# Fitting an antibody to a bacterial nucleotidyltransferase

This site on a bacterial nucleotidyltransferase poses a mixed chemical problem. Its helices and loops place oily phenylalanines and leucines among charged side chains, so a binder must cover nonpolar surface without stranding charges away from water. Our binder is an antibody Fv, edited one residue at a time. All structures and binding changes here come from computation, not measurement.

Target: MMDDDLDIRWKQRFQNFEKSLKLLEGALAVRSPDIYQRAGMIQFFETTFELSWKMMKDYFEAEGFSDVKSPRAAIKQGFESGLLQEGHAWMELLKDRNLTAHTYDEETAEKVEKLIEGKYIPIIRDLHETFKKLNDA

Starting Fv: VH: QVQLVQSGAEVKKPGASVKVSCKAFGYTFTDYAIHWVRQAPGQGLEWVGWIVIGNGYTRYAQKFQGRVTMTRDTSISTAYMELSRLRSDDTAVYYCARSYPVLPFPFDSWGQGTMVTVSS VL: DIQMTQSPSSVSASVGDRVTIACQASQYISRRLNWYQQRPGKAPQLLIYKASNLHSGVPSRFSGSGSGTDFTLTINSLQPEDFATYYCQQYSGQSVTFGGGTKLEIK

Here is the predicted structure of the unmutated complex.
């Protein structure tokens, strides 16, 4: 019962993660984004991160872990079990996601956009490839 | 075909160290983890620890903490286990085994084993 | 750590017999249990994963069952090549532990 139902849950979360990642990538492809397009990109980034750690949480619950109850715990467990290759970069991602959630100004948005494009998208894509292999197995 | 090939038998004196190698064939080495499991003569299986190949994270059974080091060289698809301050009760066959890249289950391919004999 | 208790420690049986081997966990592990076969002088080989799933290439005379704390490996119509030692292995949480093994001897 528990294993079969929990496997379905993380697989459904994975589908939503894939959709959100595609939206984020599309938003990053816009050249010279206006203030609304940049705000949308930041929202897709926040949603994609939310889905990524909850997807990991759902997966760990299916594997018998019950103490993954925060984004930080999910990142730590993800690195220790091989779901994440870049533990420090994911912790920086969490920090920047928390910063954008509380304030918005144009200078901060531009800085975060550069980090998302240059640093965070590659590690999120790595996680996507890992879960794609797990889902297709 | 998935295959794990281990280094040859070792005879060591108490207090020495041993380093066993495990070379992987037939799969993407960095997508998996390698476990080390030992078996003393006539005894059961004992988990020593594991290494996540992709990121290098290690976890050791508490019994071996402080005496074992697990490493890998991804350029030659090889994992290593080094056990130091050897005692006679470390005499065992040491196996490497791979698992899927998340948590140590199941061990779906095993090396042939490496006999380590510790005697004075 | 989760302790795994196998019983019996050894069993003698004839070709064609049905043999069952039990494995008990010291705490709830759901279905996170694997079975391995080790023939004399050989490395262990995966037999069953997640309590009841046969690994690729394992004959259908092998089956596994159980959940929670009590697990069973069953061999129907025992064959000469089934002479081996069988180990259960739990993988719940951050630990891996093996049962003590069950030696199956053919009469």
């Amino acid at each position: 019962m528990m294993d079969d139902d929990l496997d379905i849950r993380w697989k459904q979360r994975f589908q939503n993660f894939e959709k959100s990642l595609k939206l984020l990538e599309g938003a990053l492809a816009v050249r010279s984004p206006d203030i609304y397009q940049r705000a949308g990109m930041i929202q897709f980034f926040e949603t994609t991160f939310e889905l990524s750690w909850k997807m990991m949480k759902d997966y760990f619950e299916a594997e018998g872990f019950s103490d993954v109850k925060s984004p930080r715990a999910a990142i730590k467990q993800g690195f220790e079990s091989g779901l994440l290759q870049e533990g420090h970069a994911w912790m920086e991602l969490l920090k920047d996601r928390n910063l954008t959630a509380h304030t918005y100004d144009e200078e901060t948005a531009e800085k975060v956009e550069k980090l998302i494009e240059g640093k965070y998208i590659p590690i999120i894509r790595d996680l996507h490839e890992t879960f794609k292999k797990l889902n297709d197995a | 075909q998935v295959q794990l090939v281990q280094s040859g038998a070792e005879v060591k004196k108490p207090g020495a160290s041993v380093k066993v190698s495990c070379k992987a064939f037939g799969y993407t080495f960095t997508d998996y983890a390698i476990h080390w499991v030992r078996q003393a003569p006539g005894q059961g299986l004992e988990w020593v620890g594991w290494i996540v190949i992709g990121n290098g994270y290690t976890r050791y059974a508490q019994k071996f903490q402080g005496r074992v080091t697990m490493t890998r060289d991804t350029s030659i698809s090889t994992a290593y286990m080094e056990l130091s301050r050897l005692r006679s009760d470390d005499t065992a066959v040491y196996y490497c085994a791979r698992s899927y890249p998340v948590l140590p289950f199941p061990f779906d391919s095993w090396g042939q084993g490496t006999m380590v004999t510790v005697s004075s | 750590d989760i302790q795994m208790t196998q019983s019996p420690s050894s069993v003698s049986a004839s070709v064609g017999d049905r043999v069952t081997i039990a494995c008990q966990a010291s705490q709830y592990i759901s279905r996170r249990l694997n079975w391995y076969q080790q023939r004399p002088g050989k490395a262990p080989q995966l037999l069953i994963y997640k309590a009841s799933n046969l690994h690729s290439g394992v004959p259908s005379r092998f089956s596994g069952s159980g959940s929670g704390t009590d697990f069973t490996l069953t061999i129907n119509s025992l064959q000469p090549e089934d002479f081996a030692t069988y180990y259960c292995q739990q993988y719940s949480g951050q630990s891996v532990t093996f049962g003590g093994g069950t030696k199956l001897e053919i009469k």

HC and LC mark the binder's heavy and light chain residues; unprefixed residues belong to the target. Numbering runs sequentially along each chain.

## Round 1: HC position 57

Problem: HC Tyr57, in CDR-H2, rests against target Phe79 and Glu80. What happens with phenylalanine in its place?

Solution: The design is predicted to bind more tightly and becomes the current lead. Phenylalanine keeps the same partners, suggesting that the ring does the work and the hydroxyl is dispensable.

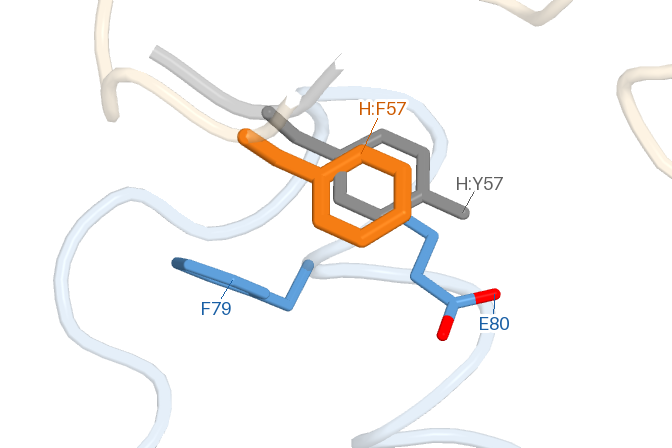
Phenylalanine (orange) in place of HC Tyr57 (gray), with target Phe79 and Glu80 (blue). In every panel, a dashed line is a polar contact in that particular model; the discussion ignores those that don't recur across predictions.

## Round 2: LC position 93

Problem: LC Gly93, in CDR-L3, only grazes Phe65. What does leucine in its place do?

Solution: The modelled interaction gets stronger, and the edit is kept. Leucine lies against Phe60, Phe65 and Gln77, while HC Phe105 gains contact with Glu63. The branched hydrocarbon probably covers an aromatic patch that glycine leaves open.

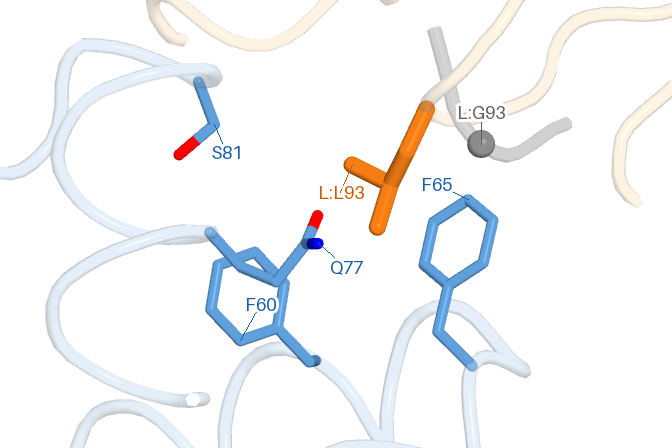
Leucine in place of LC Gly93, with target Phe60, Phe65, Gln77 and Ser81.

## Round 3: HC position 103

Problem: HC Leu103, in CDR-H3, contacts Tyr59, Phe60, Glu63 and Ser81, and its backbone hydrogen-bonds to that of Ser81. How does glycine fare in its place?

Solution: It scores about level with the current lead, which stays. Glycine only brushes Ser81, HC Phe105 leaves Glu63, and LC Arg31 loses a salt bridge to Asp3. The contacts don't explain why these losses cost so little.

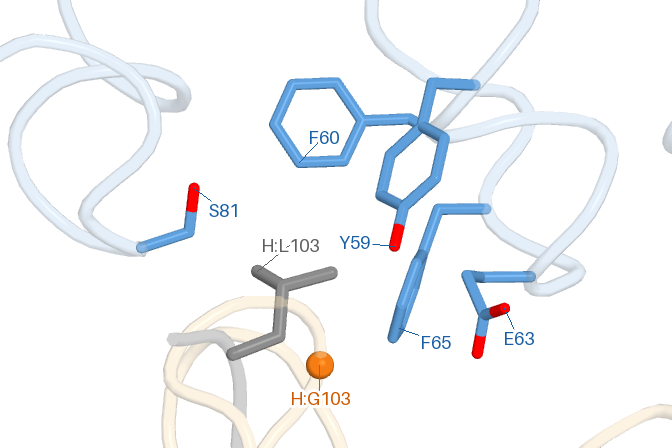
Glycine in place of HC Leu103, with target Tyr59, Phe60, Glu63, Phe65 and Ser81.

## Round 4: HC position 29

Problem: HC Phe29, in CDR-H1, has no lasting contact with the target. What about aspartate in its place?

Solution: This design scores above the current lead and replaces it. Aspartate forms a salt bridge with Lys133, the likeliest source of the gain. Elsewhere, HC Phe105 trades Glu63 for Leu134, LC Arg32 settles against Glu63, and HC Leu103 leaves Phe60.

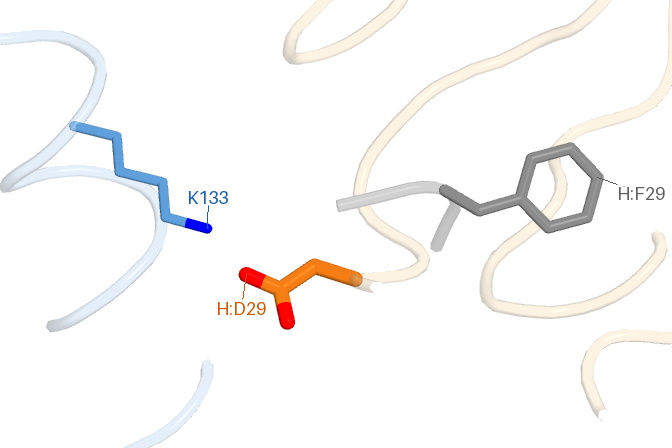
Aspartate in place of HC Phe29, with target Lys133 and the old binder overlaid on the new pose.

## Round 5: HC position 100

Problem: HC Tyr100, in CDR-H3, just reaches Lys133. What follows from phenylalanine in its place?

Solution: Predicted binding is essentially unchanged, so tyrosine stays. Phenylalanine finds no stable partner, and the hydroxyl seems to contribute little.

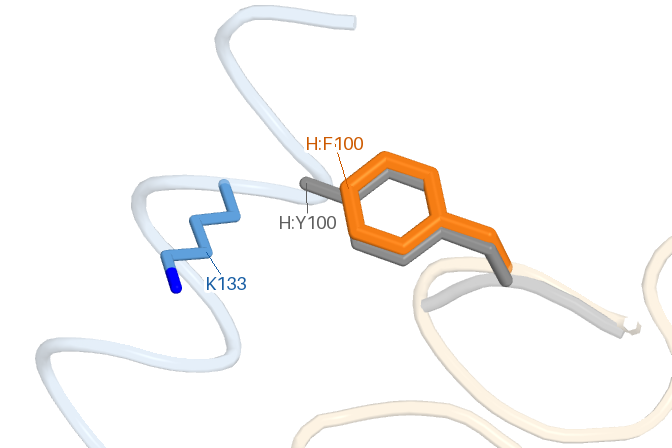
Phenylalanine in place of HC Tyr100, with target Lys133.

## Round 6: HC position 55

Problem: HC Asn55, in CDR-H2, hydrogen-bonds to the backbone of Phe79 and Leu84. It also rests against Phe79 and Gln85, and its own backbone hydrogen-bonds to Gln85. What does tyrosine in its place do?

Solution: The design scores far below the current lead and is dropped. Its pose is too uncertain to read contacts from. Plausibly, a bulky ring cannot reproduce the small amide's close fit to the target backbone.

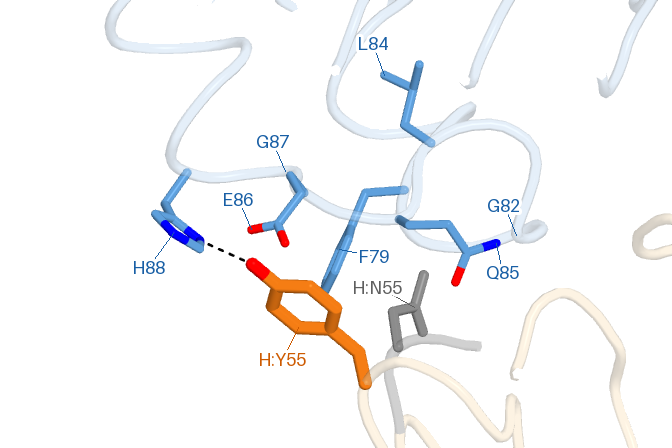
Tyrosine in place of HC Asn55, with target residues including Phe79, Leu84 and Gln85.

## Round 7: HC position 105

Problem: HC Phe105, in CDR-H3, leans on Leu134. How does leucine fare in its place?

Solution: The modelled interaction holds about steady, and phenylalanine remains. Leucine only skims Tyr59 and Leu134, so close packing here appears to be a minor contributor.

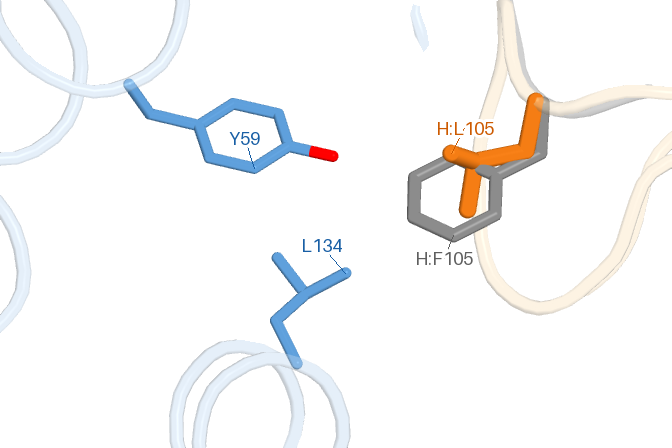
Leucine in place of HC Phe105, with target Tyr59 and Leu134.

## Round 8: HC position 59

Problem: HC Arg59, in CDR-H2, forms a salt bridge with Glu80. What happens with histidine in its place?

Solution: The variant is predicted to bind more weakly, so arginine stays. Histidine, shorter and mostly neutral, makes no lasting contact, and the missing bridge probably explains the drop. LC Tyr91 also swaps its hydrogen bond to Glu63 for contact with Phe65.

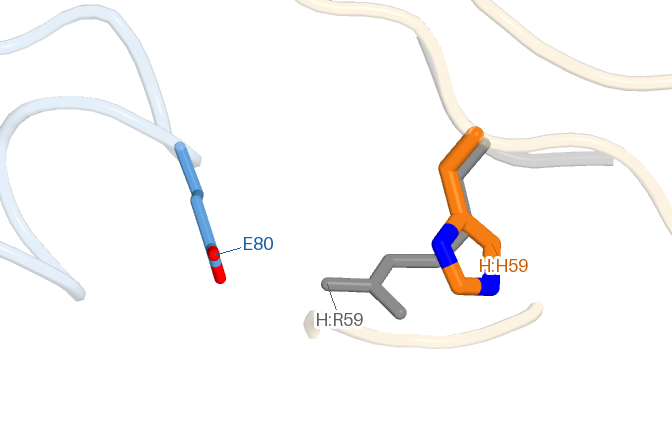
Histidine in place of HC Arg59, with target Glu80.

## Round 9: LC position 31

Problem: LC Arg31, in CDR-L1, now only grazes Asp3. What about histidine in its place?

Solution: It scores on a par with the current lead and is not kept. Histidine sits against Glu63, but LC Arg32 loses its packing there and LC Tyr91 its hydrogen bond. Gain and loss may cancel.

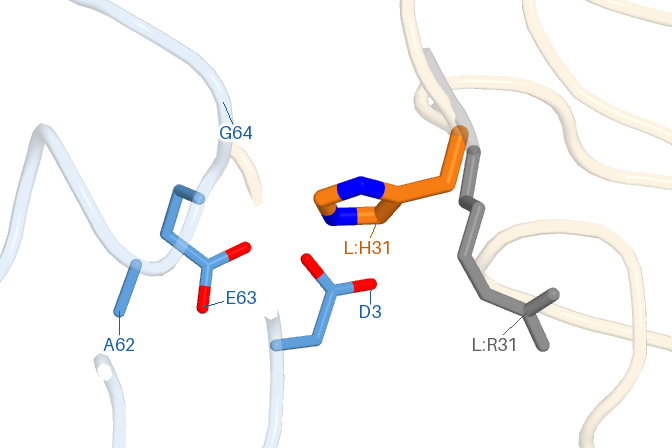
Histidine in place of LC Arg31, with target Asp3, Ala62, Glu63 and Gly64.

## Round 10: LC position 95

Problem: LC Ser95, in CDR-L3, has no regular partner on the target. What does proline in its place do?

Solution: The modelled interaction gets much weaker, and serine stays. Proline has no partner either, yet HC Leu103 loses its backbone hydrogen bond to Ser81, and LC Arg32 loses its hold on Phe65 and the Gly64 backbone. Proline restricts the backbone and lacks an amide hydrogen, so it may reshape this loop and disturb its neighbours.

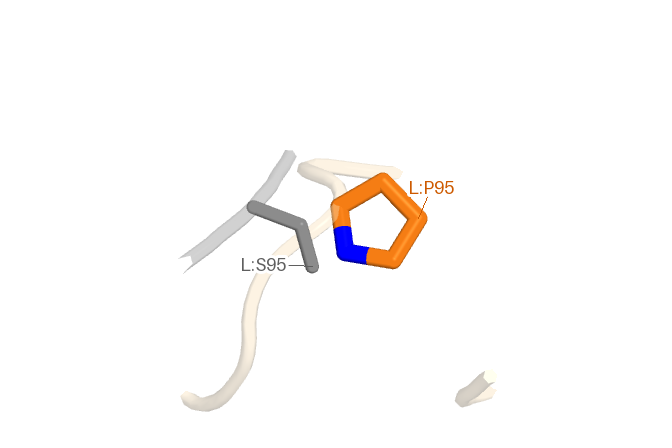
Proline in place of LC Ser95, with no target residue near enough to show.

## Round 11: HC position 100

Problem: HC Tyr100 still lightly touches Lys133. How does aspartate fare in its place?

Solution: It scores below the current lead and is set aside. No salt bridge or other lasting contact forms. Since phenylalanine is tolerated here, the ring may help support CDR-H3, though the contacts don't establish this.

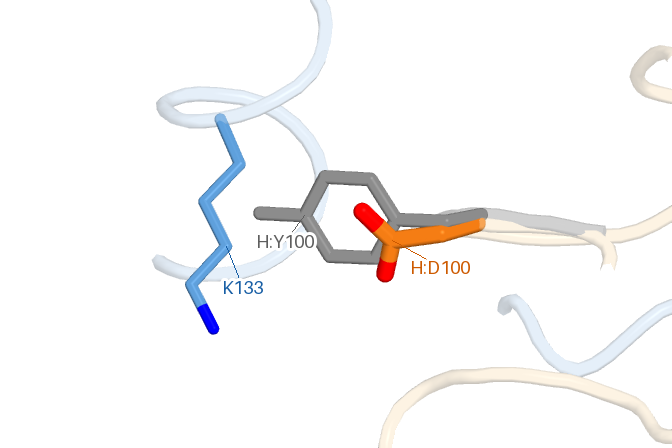
Aspartate in place of HC Tyr100, with target Lys133.

## Round 12: HC position 57

Problem: HC Phe57 lies against Phe79 and Glu80. What follows from threonine in its place?

Solution: Weaker binding is predicted, and phenylalanine remains. Threonine touches Phe79 but loses Glu80. It is probably too small to span the surface that either aromatic ring covers.

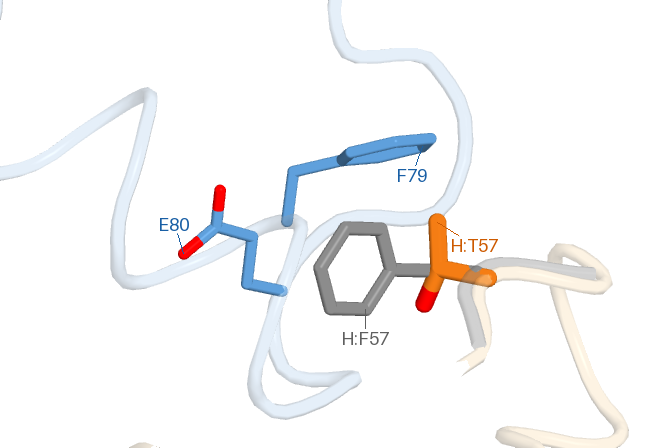
Threonine in place of HC Phe57, with target Phe79 and Glu80.

## Round 13: LC position 31

Problem: LC Arg31 makes glancing contact with Asp3. What happens with lysine in its place?

Solution: Predicted binding hardly moves, and the current lead stands. Lysine keeps both the positive charge and the faint contact, so the target presumably sees little difference.

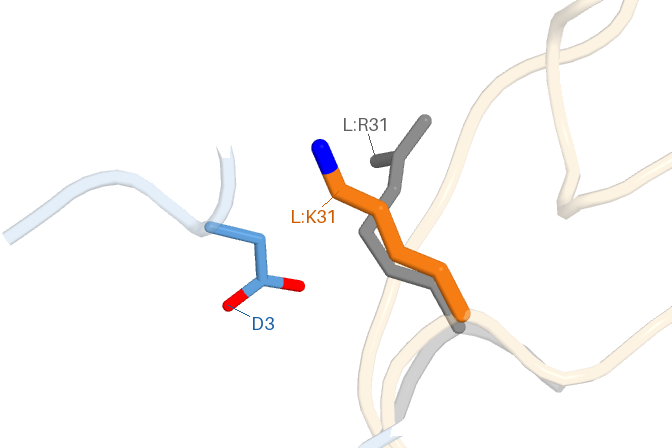
Lysine in place of LC Arg31, with target Asp3.

## Round 14: LC position 31

Problem: What about tryptophan in place of LC Arg31, which just brushes Asp3?

Solution: The two designs score about alike, so arginine stays. Tryptophan spreads over Ala62, Glu63 and Gly64, while LC Tyr91 loses its hydrogen bond to Glu63. As with histidine, new contact may merely replace old.

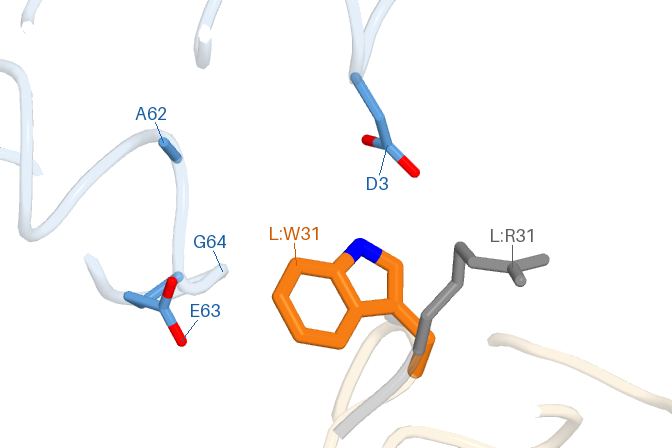
Tryptophan in place of LC Arg31, with target Asp3, Ala62, Glu63 and Gly64.

## Round 15: HC position 59

Problem: HC Arg59 pairs with Glu80. What does glutamate in its place do?

Solution: The design is predicted to bind far more weakly and is dropped. Glutamate finds no partner, and LC Tyr91 loses its bond to Glu63. Histidine also breaks the salt bridge, but glutamate likely adds repulsion, which would explain the larger penalty.

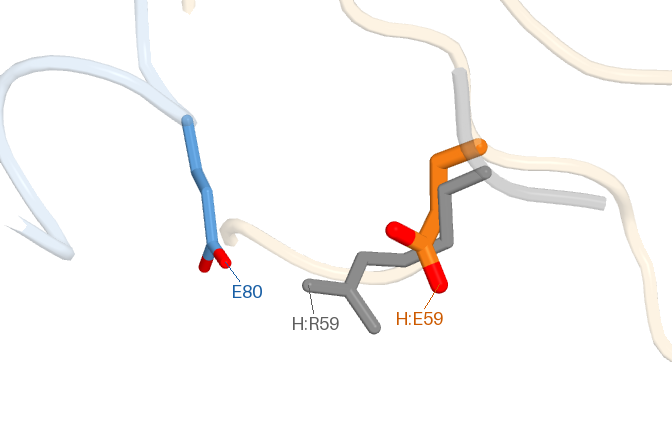
Glutamate in place of HC Arg59, with target Glu80.

## Round 16: LC position 50

Problem: LC Lys50, in CDR-L2, forms a salt bridge with Glu63. How does tyrosine fare in its place?

Solution: The modelled interaction gets weaker, so lysine stays. Tyrosine only skims Ala62 and Glu63, and Glu63 loses its packing with LC Arg32 and its hydrogen bond with LC Tyr91. A neutral ring probably cannot replace the charge pairing.

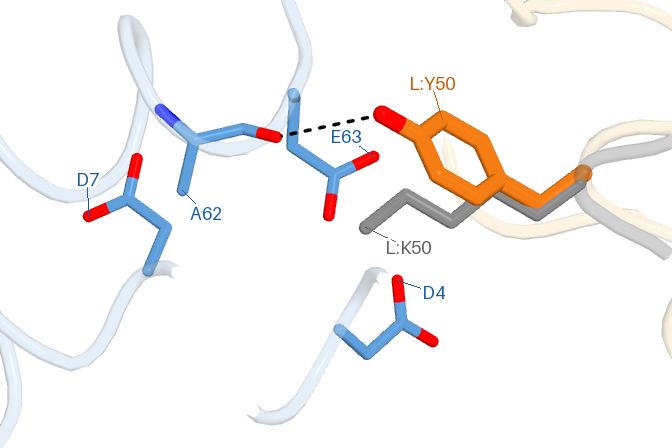
Tyrosine in place of LC Lys50, with target Asp4, Asp7, Ala62 and Glu63.

## The final design

The best design is the one from round 4, carrying phenylalanine in place of HC Tyr57, leucine in place of LC Gly93 and aspartate in place of HC Phe29. It is predicted to bind far more tightly than the starting Fv, and its interface is modelled with confidence.

Final Fv: VH: QVQLVQSGAEVKKPGASVKVSCKAFGYTDTDYAIHWVRQAPGQGLEWVGWIVIGNGFTRYAQKFQGRVTMTRDTSISTAYMELSRLRSDDTAVYYCARSYPVLPFPFDSWGQGTMVTVSS VL: DIQMTQSPSSVSASVGDRVTIACQASQYISRRLNWYQQRPGKAPQLLIYKASNLHSGVPSRFSGSGSGTDFTLTINSLQPEDFATYYCQQYSLQSVTFGGGTKLEIK

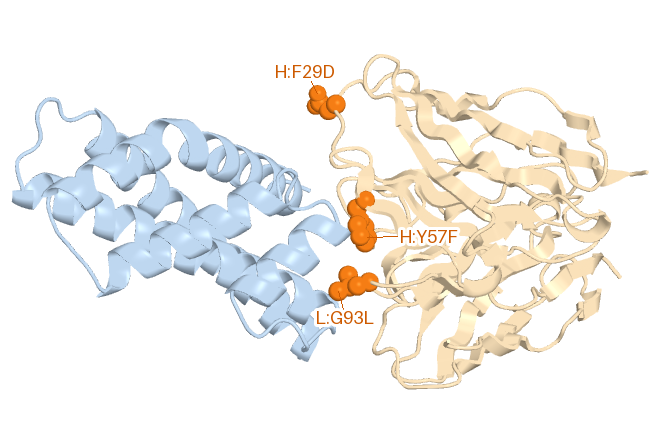
The final complex, with the target pale blue, the binder pale orange and the changed side chains as orange spheres.

## What this target wants

The predictions favor nonpolar side chains on the target's aromatic patches: phenylalanine at HC 57 against Phe79, and leucine at LC 93 against Phe60 and Phe65. They also favor complementary charges: arginine at HC 59 for Glu80, lysine at LC 50 for Glu63, and aspartate at HC 29, joining HC Asp31, for Lys133. At HC 55, they favor a small amide that hydrogen-bonds to the target backbone.

LC 31, HC 103 and HC 105 tolerate the edits tried even as contacts come and go, so extra contact alone does not promise tighter predicted binding. The models argue against removing the positive charge at HC 59 or LC 50, and especially against reversing it at HC 59. They also disfavor a bulky ring at HC 55 and a small side chain at HC 57. Even positions with little target contact need care: the predictions prefer an aromatic ring to aspartate at HC 100, and serine to proline at LC 95.